Judging Changes to a Minibinder Against a Helix-Turn-Helix Regulator

The target is a helix-turn-helix transcriptional regulator from Bilophila; the sequence shown may be one domain of it.

Target sequence: MNTLVLLINQMGLTPAEAARRTGIAYATVWRHCNGTRAISAEDAVRYERGLGISRHLLRPDLWATPVSSVNAGGHS

Starting binder, 81 residues: SPETDEENEVMRRILEAYGKGLSAEQLIAAARKILKAYGLGDAVDEASETIRKVYKGKISVDEFVDRLPRIVREAIKRKNQ

Every structure and every verdict on binding below is computed, not measured, and any of them could be mistaken.

Leu15 sits on the binder's helix 1, where it packs against the target's Tyr26, Ala27 and Trp30. The first design makes one change there, L15W, replacing a mid-sized greasy side chain with a much larger aromatic one. If L15W were made, would you call the result a stronger or weaker binder than the reference, which for now is the starting binder?

Prediction: Weaker, by a wide margin. The reference stays as it is. The model finds no placement of the changed binder on the target that it trusts, so there are no new contacts to read. A likely reason is size: Trp is far bulkier than Leu, and the space among these three target residues may not take it.

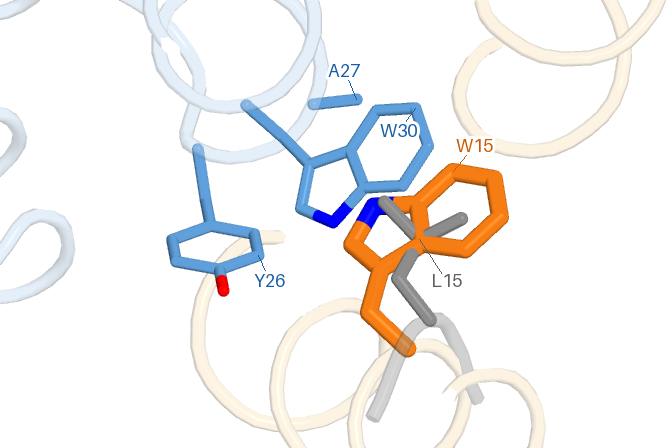
Close-up of L15W, laid onto the earlier design's pose, with the old side chain in gray, the new one in orange and the target's Tyr26, Ala27 and Trp30 in blue. Each close-up shows one of several predicted models, with close polar atoms joined by dashes; the description keeps to bonds found in a majority of the models.

Met11 is also on helix 1, and in the reference it only grazes the target's Tyr26. The next design carries M11I, swapping a long, flexible nonpolar side chain for a shorter, branched one. Could you give your verdict on M11I: a help, a hindrance, or neither for binding the target?

Prediction: A hindrance, though not among the most severe. The starting binder remains the reference. Again the model settles on no reliable placement. Met11 touches so little here that its contacts don't explain the loss; the different shape of Ile may matter, but that is only a guess.

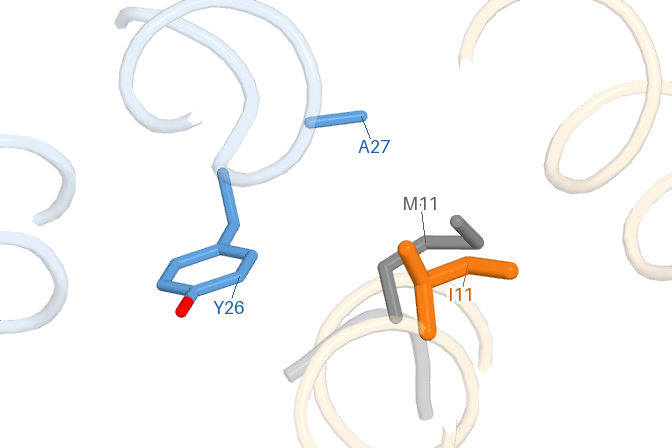
Close-up of M11I, with the target's Tyr26 and Ala27.

On helix 4 of the binder, Asp62 lies near the target's Arg31, Thr36 and Arg37, making only slight contact with them. The change is D62W, which trades a small, negatively charged side chain for a large, neutral aromatic one. If we introduced D62W, should we expect the binder to improve?

Prediction: No, expect a steep decline. The change is dropped. No dependable pose comes out of the model. The likely reason is charge: Asp62 offers a negative charge close to two target arginines, and Trp takes it away while adding bulk.

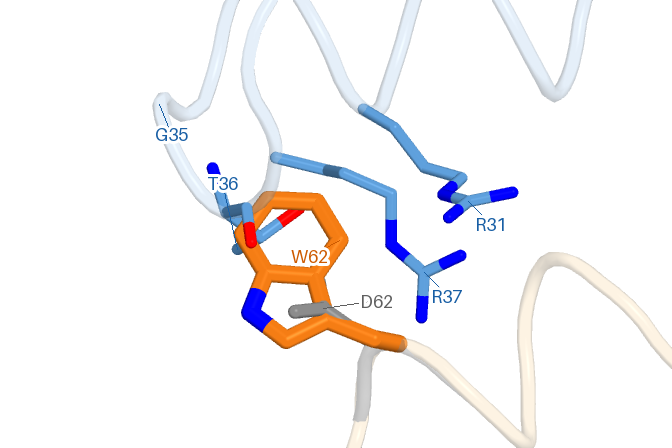
Close-up of D62W, laid onto the earlier design's pose, with the target's Arg31, Gly35, Thr36 and Arg37.

Val65, one turn further along helix 4, packs against the target's Ala27, Trp30 and Arg31. The design tests V65N, similar in size but polar. With respect to the target, does the V65N variant bind more tightly than the reference?

Prediction: No; binding is much weaker. The reference is unchanged. The modelled complex loses its confident placement. Val65 rests on Ala27 and the ring of Trp30, and a polar amide is probably a poor substitute for a greasy side chain in that setting.

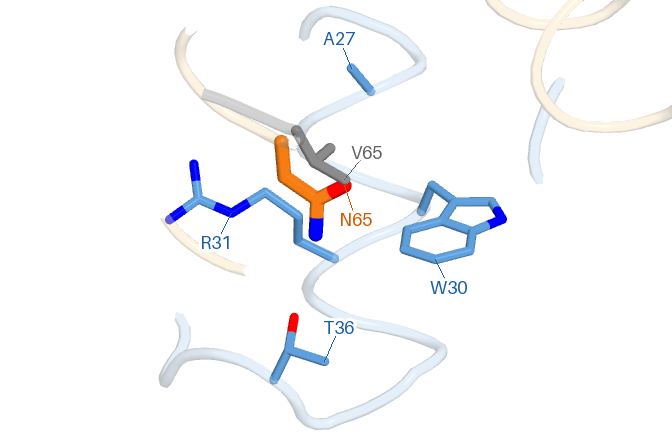
Close-up of V65N, laid onto the earlier design's pose, with the target's Ala27, Trp30, Arg31 and Thr36.

Gly19 is near the end of helix 1. Having no side chain, it makes no steady contact with the target. The change is G19E, which puts a long, negatively charged side chain there. If G19E were made, would you call the result a stronger or weaker binder?

Prediction: Stronger, and by a large step. G19E is carried forward, so the reference now has Glu19. In the model, Glu19 hydrogen-bonds to the target's Trp30 and packs against it, while Leu15 loses its contact with Ala27. The likely gain is simple: a position that gave nothing now reaches a large target side chain.

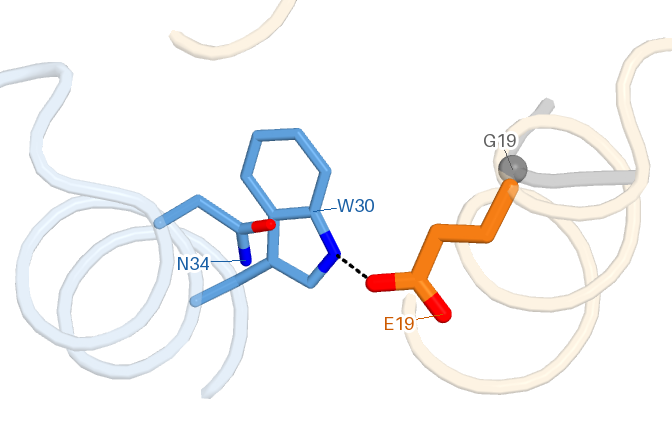
Close-up of G19E, with the target's Trp30 and Asn34.

Asp66, on helix 4, forms a salt bridge with the target's Arg31. The next design makes the change D66R, reversing the charge. What is your verdict on D66R: a help, a hindrance, or neither?

Prediction: A hindrance, and a large one. The reference keeps Asp66. The model offers no trustworthy pose. Here the inference is straightforward: Arg at this position would set a positive charge against the target's positive Arg31, so an attraction becomes a repulsion.

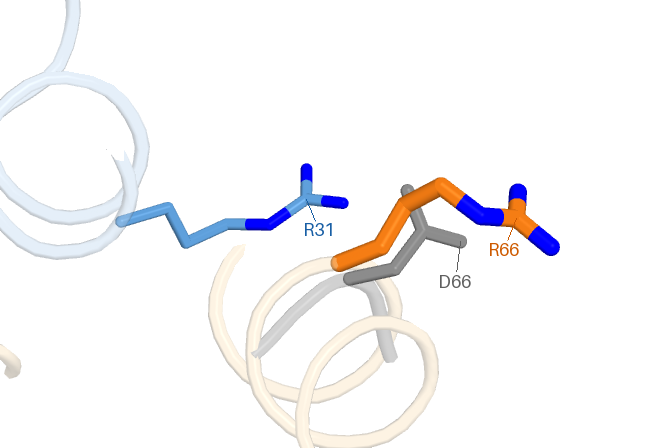
Close-up of D66R, with the target's Arg31.

Two changes on helix 4 now arrive together, D62W and P69W. In the current reference Asp62 makes salt bridges with the target's Arg31 and Arg37, and Pro69 packs against Ala27. If we introduced both, should we expect the binder to improve?

Prediction: No, expect a severe decline. Neither change is kept. The model gives no confident placement for the pair. Losing the negative charge at position 62 is a plausible cause, since D62W also fares badly by itself, but the share owed to P69W can't be separated.

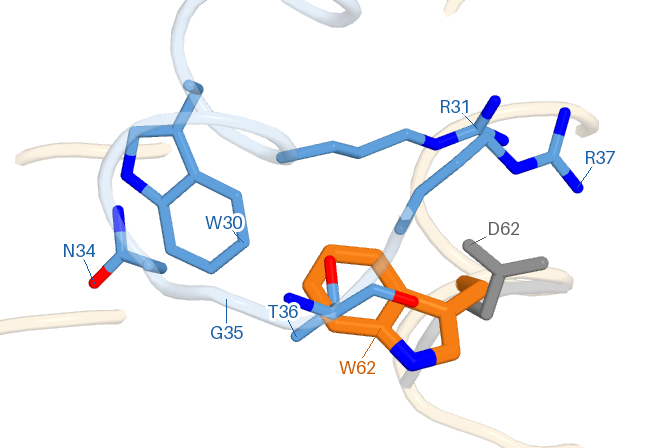
Close-up of D62W, laid onto the earlier design's pose, with the target's Trp30, Arg31, Asn34, Gly35, Thr36 and Arg37.

Another pair falls on helix 1: N8M and L15W. Asn8 hydrogen-bonds through its side chain to the backbone of the target's Tyr26 and packs on that residue too; Leu15 now packs on Tyr26 and Trp30. Does the variant with both changes bind more tightly than the reference?

Prediction: No; binding is far weaker. The reference stands. No reliable pose emerges. Met can't replace the hydrogen bond that Asn8 makes, and L15W is already costly alone, so either could contribute. This design doesn't tell us how much N8M matters.

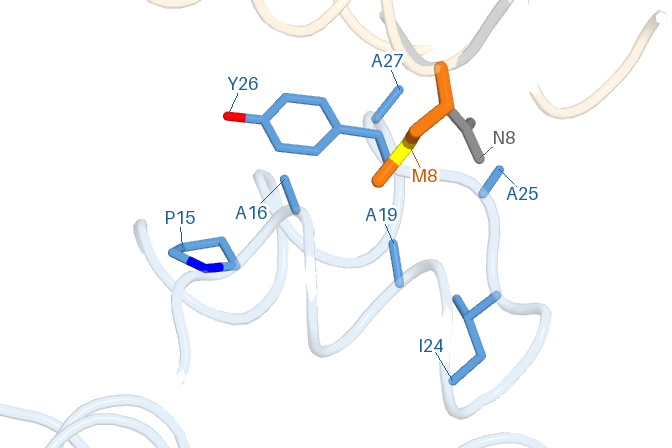
Close-up of N8M, laid onto the earlier design's pose, with the target's Pro15, Ala16, Ala19, Ile24, Ala25, Tyr26 and Ala27.

The next design joins M11R on helix 1 with P69L on helix 4. Met11 still only brushes the target's Tyr26, and Pro69 packs on Ala27. With both in place, would you call the result a stronger or weaker binder?

Prediction: Weaker, by a wide margin. Both changes are set aside. The model can't place this variant with confidence. M11R brings a positive charge to a nonpolar position, which may hurt, but the two changes were made together and the blame can't be assigned.

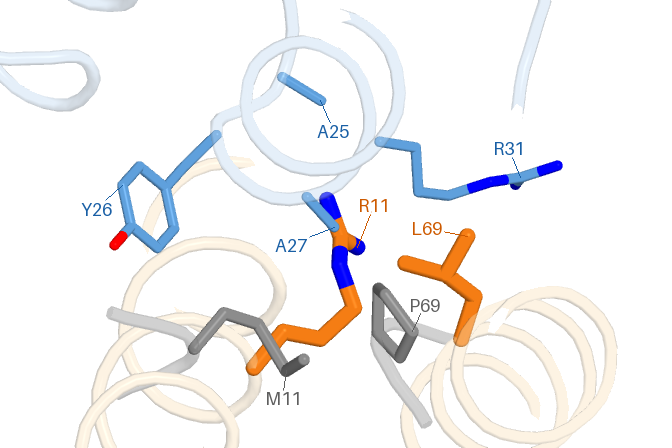
Close-up of M11R and P69L, with the target's Ala25, Tyr26, Ala27 and Arg31.

Tyr18, on helix 1 beside the new Glu19, packs against the target's Trp30. The change is Y18D, exchanging an aromatic ring for a small, charged side chain. Would you judge Y18D a help, a hindrance, or neither?

Prediction: A hindrance, and a heavy one. Tyr18 stays in the reference. The modelled binder has no dependable pose. Asp lacks the ring that lies against Trp30 and brings a negative charge instead, which probably suits that aromatic surface poorly.

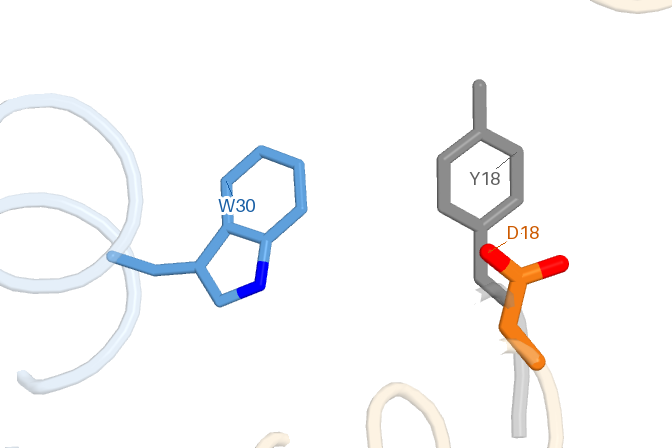
Close-up of Y18D, laid onto the earlier design's pose, with the target's Trp30.

Now two changes come at positions that make no steady contact with the target: D5E on helix 1, which keeps the charge, and R67E on helix 4, which reverses it. If we introduced the pair, should we expect the binder to improve?

Prediction: Yes, improvement expected. Both changes join Glu19 in the reference. Neither new Glu touches the target. Elsewhere, Met11 and Leu15 now pack on Ala27 and Asp62 packs on Arg31, while Asp62 and Asp66 lose their salt bridges with Arg31 and Val65 loses Ala27. These mixed shifts don't explain the gain, and nothing shows which change matters more.

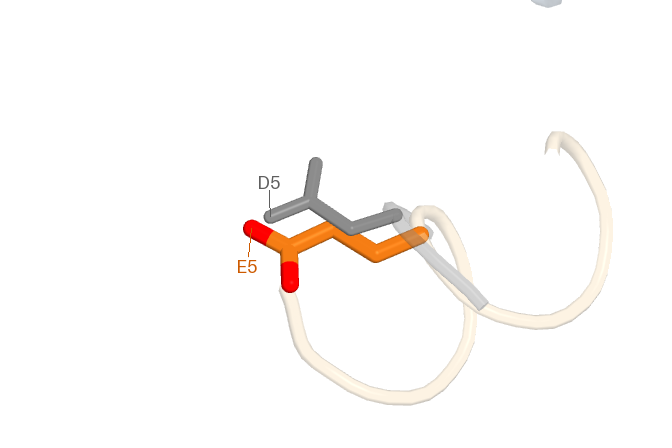
Close-up of D5E, with no target residue near enough to be drawn.

In the updated reference, Glu19 still hydrogen-bonds to the target's Trp30 and packs on it. The design under test is E19G, which restores the original glycine while leaving the other changes in place. Does the E19G variant bind more tightly than the reference?

Prediction: No; binding is much weaker. Glu19 is retained. Gly19 makes no steady contact. Asp62 also loses its hydrogen bonds to Thr36 and Arg37, although Val65 regains Ala27 and Asp66 regains its salt bridge with Arg31. Those returns evidently don't compensate. Losing the Glu19 side chain's hold on Trp30 is the likely reason, in line with the gain when it was added.

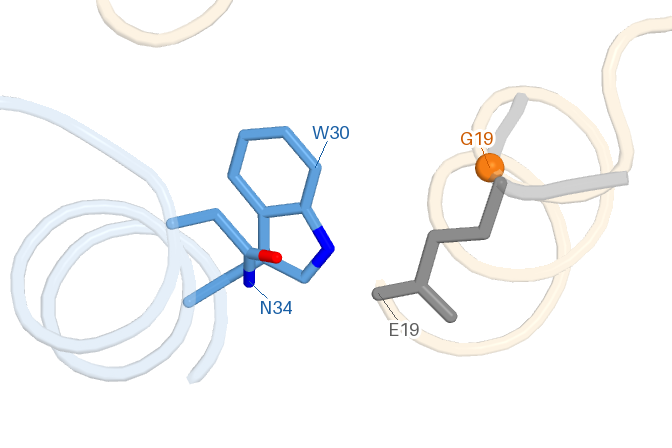
Close-up of E19G, with the target's Trp30 and Asn34.

Pro69, on helix 4, packs against the target's Ala27. It has been changed before only in company; here P69M comes alone, bringing a longer, flexible, nonpolar side chain. Would you call the result a stronger or weaker binder?

Prediction: Stronger, by a large step. P69M is carried forward. Met69 packs on Ala27 just as Pro69 did, so that contact alone doesn't explain the gain. Around it, Val61 gains contact with Thr36, and Asp62 gains a salt bridge with Arg31 as well as a hydrogen bond to it from its own backbone. Leu15 gives up Tyr26, and Asp62 gives up its packing on Arg31 and its hydrogen bond to the backbone of Thr36. Met's flexible, greasy side chain may simply settle better here.

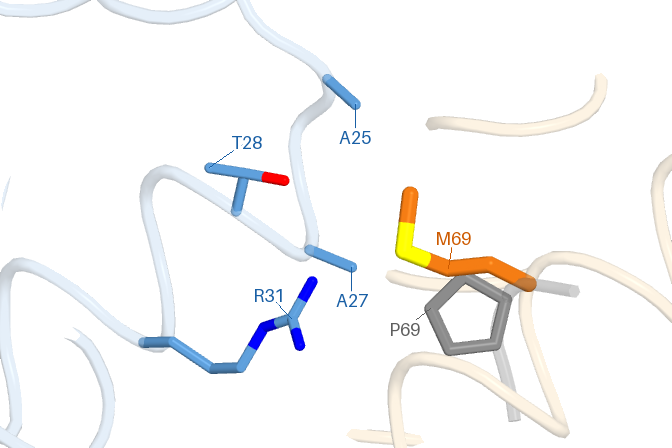
Close-up of P69M, with the target's Ala25, Ala27, Thr28 and Arg31.

Asp66 now makes salt bridges with both Arg31 and Arg37 of the target. The change is D66Y, which removes the charge but supplies a large aromatic ring. A help, a hindrance, or neither?

Prediction: A hindrance, a clear one. The reference keeps Asp66. Tyr66 does pack on Arg31, Leu15 trades Ala27 for Tyr26, and Asp62 picks up contacts with Thr36 but loses its backbone hydrogen bond to Arg31. The probable cost is the lost negative charge between two arginines, which packing doesn't repay.

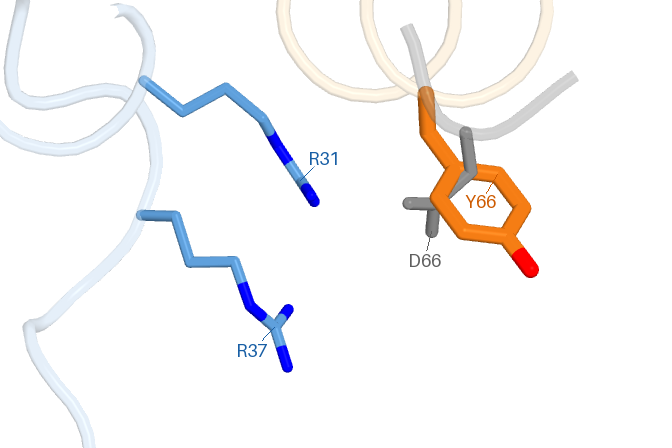
Close-up of D66Y, with the target's Arg31 and Arg37.

Back on helix 1, Tyr18 still packs against the target's Trp30. This design has Y18H, a smaller ring that is also more polar. If we introduced Y18H, should we expect the binder to improve?

Prediction: No, expect no meaningful change. The reference keeps Tyr18. His18 makes only faint contact with Trp30, yet the computed binding holds. Perhaps an aromatic ring of either kind is acceptable here, whereas the small, charged Asp is not.

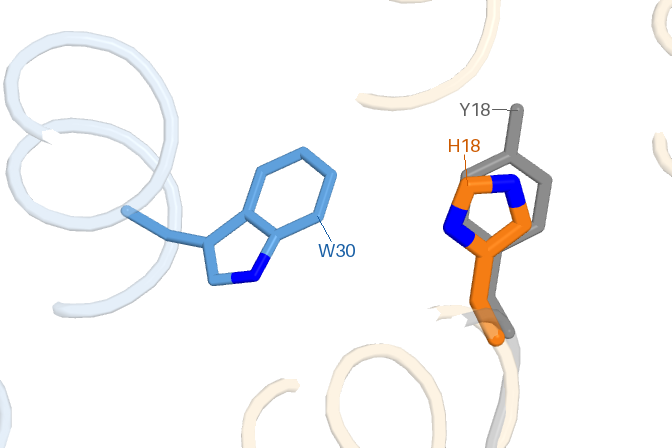
Close-up of Y18H, with the target's Trp30.

Two more helix 1 changes come as a pair: R12I and L15F. Arg12 packs on the target's Tyr26, and Leu15 on Ala27 and Trp30. Does this double variant bind more tightly than the reference?

Prediction: No; binding is weaker. Neither change is kept. The binder shifts on the target: Ile12 packs on Ala19 and Arg20, Phe15 on Tyr26, and Glu9 forms a salt bridge with Arg20. Asn8 and Met11 also swap partners, and Tyr18 loses Trp30. The larger Phe may not fit where Leu15 sat, but the two changes can't be told apart.

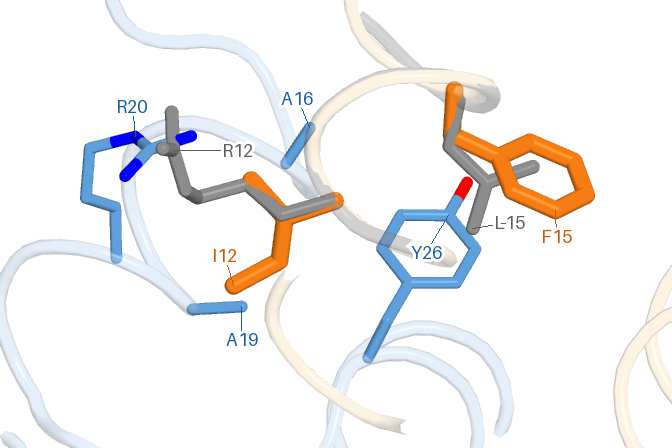
Close-up of R12I and L15F, with the old binder laid onto the new pose and the target's Ala16, Ala19, Arg20 and Tyr26.

The next pair spans both helices: L15E on helix 1 and D66R on helix 4. Leu15 packs on the target's Ala27 and Trp30, and Asp66 holds salt bridges with Arg31 and Arg37. With both made, is the result a stronger or weaker binder?

Prediction: Weaker, by a wide margin. The reference is left alone. No trustworthy pose is found. D66R again sets positive charge against arginines and is harmful by itself, so it probably contributes; L15E puts a charge in a greasy spot, but its own effect stays unknown.

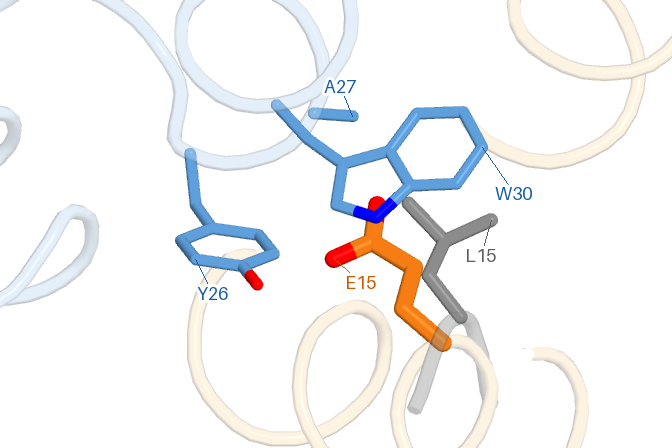
Close-up of L15E, laid onto the earlier design's pose, with the target's Tyr26, Ala27 and Trp30.

That was the last design. The best overall is the reference as it now stands: the starting binder with D5E, G19E, R67E and P69M, predicted to bind far better than the start.

Final binder: SPETEEENEVMRRILEAYEKGLSAEQLIAAARKILKAYGLGDAVDEASETIRKVYKGKISVDEFVDELMRIVREAIKRKNQ

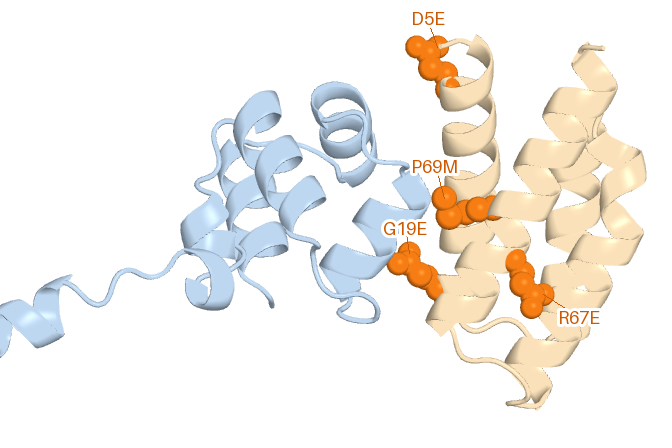
The whole final complex, with the target in pale blue, the binder in pale orange and the side chains that differ from the start as orange spheres.

What does this target want from a binder? The predictions favor two helices that share the work around Trp30. On helix 1, position 15 favors Leu: Trp fails there alone, and Phe and Glu fail in company. Position 18 favors an aromatic ring, with Tyr and His about equal and Asp to be avoided. Position 19 favors Glu over Gly, the best-supported lesson here, since adding it helps and removing it hurts. Met11 is better kept than changed to Ile, for reasons the contacts leave open. Asn8 and Arg12 both meet Tyr26, but they were changed only alongside other residues, so their own worth is untested.

On helix 4, the predictions favor negative charge at positions 62 and 66, facing the target's Arg31 and Arg37. Trp at 62 and Tyr or Arg at 66 all cost binding, with Arg the worse of those two. Position 65 favors a greasy Val over polar Asn, and neighboring Val61, which packs on Trp30 and Thr36, was never varied. Position 69 favors Met over Pro; Trp and Leu appear there only in failing pairs, so they remain unjudged. Finally, D5E and R67E help as a pair without touching the target, a reminder that contacts don't account for everything.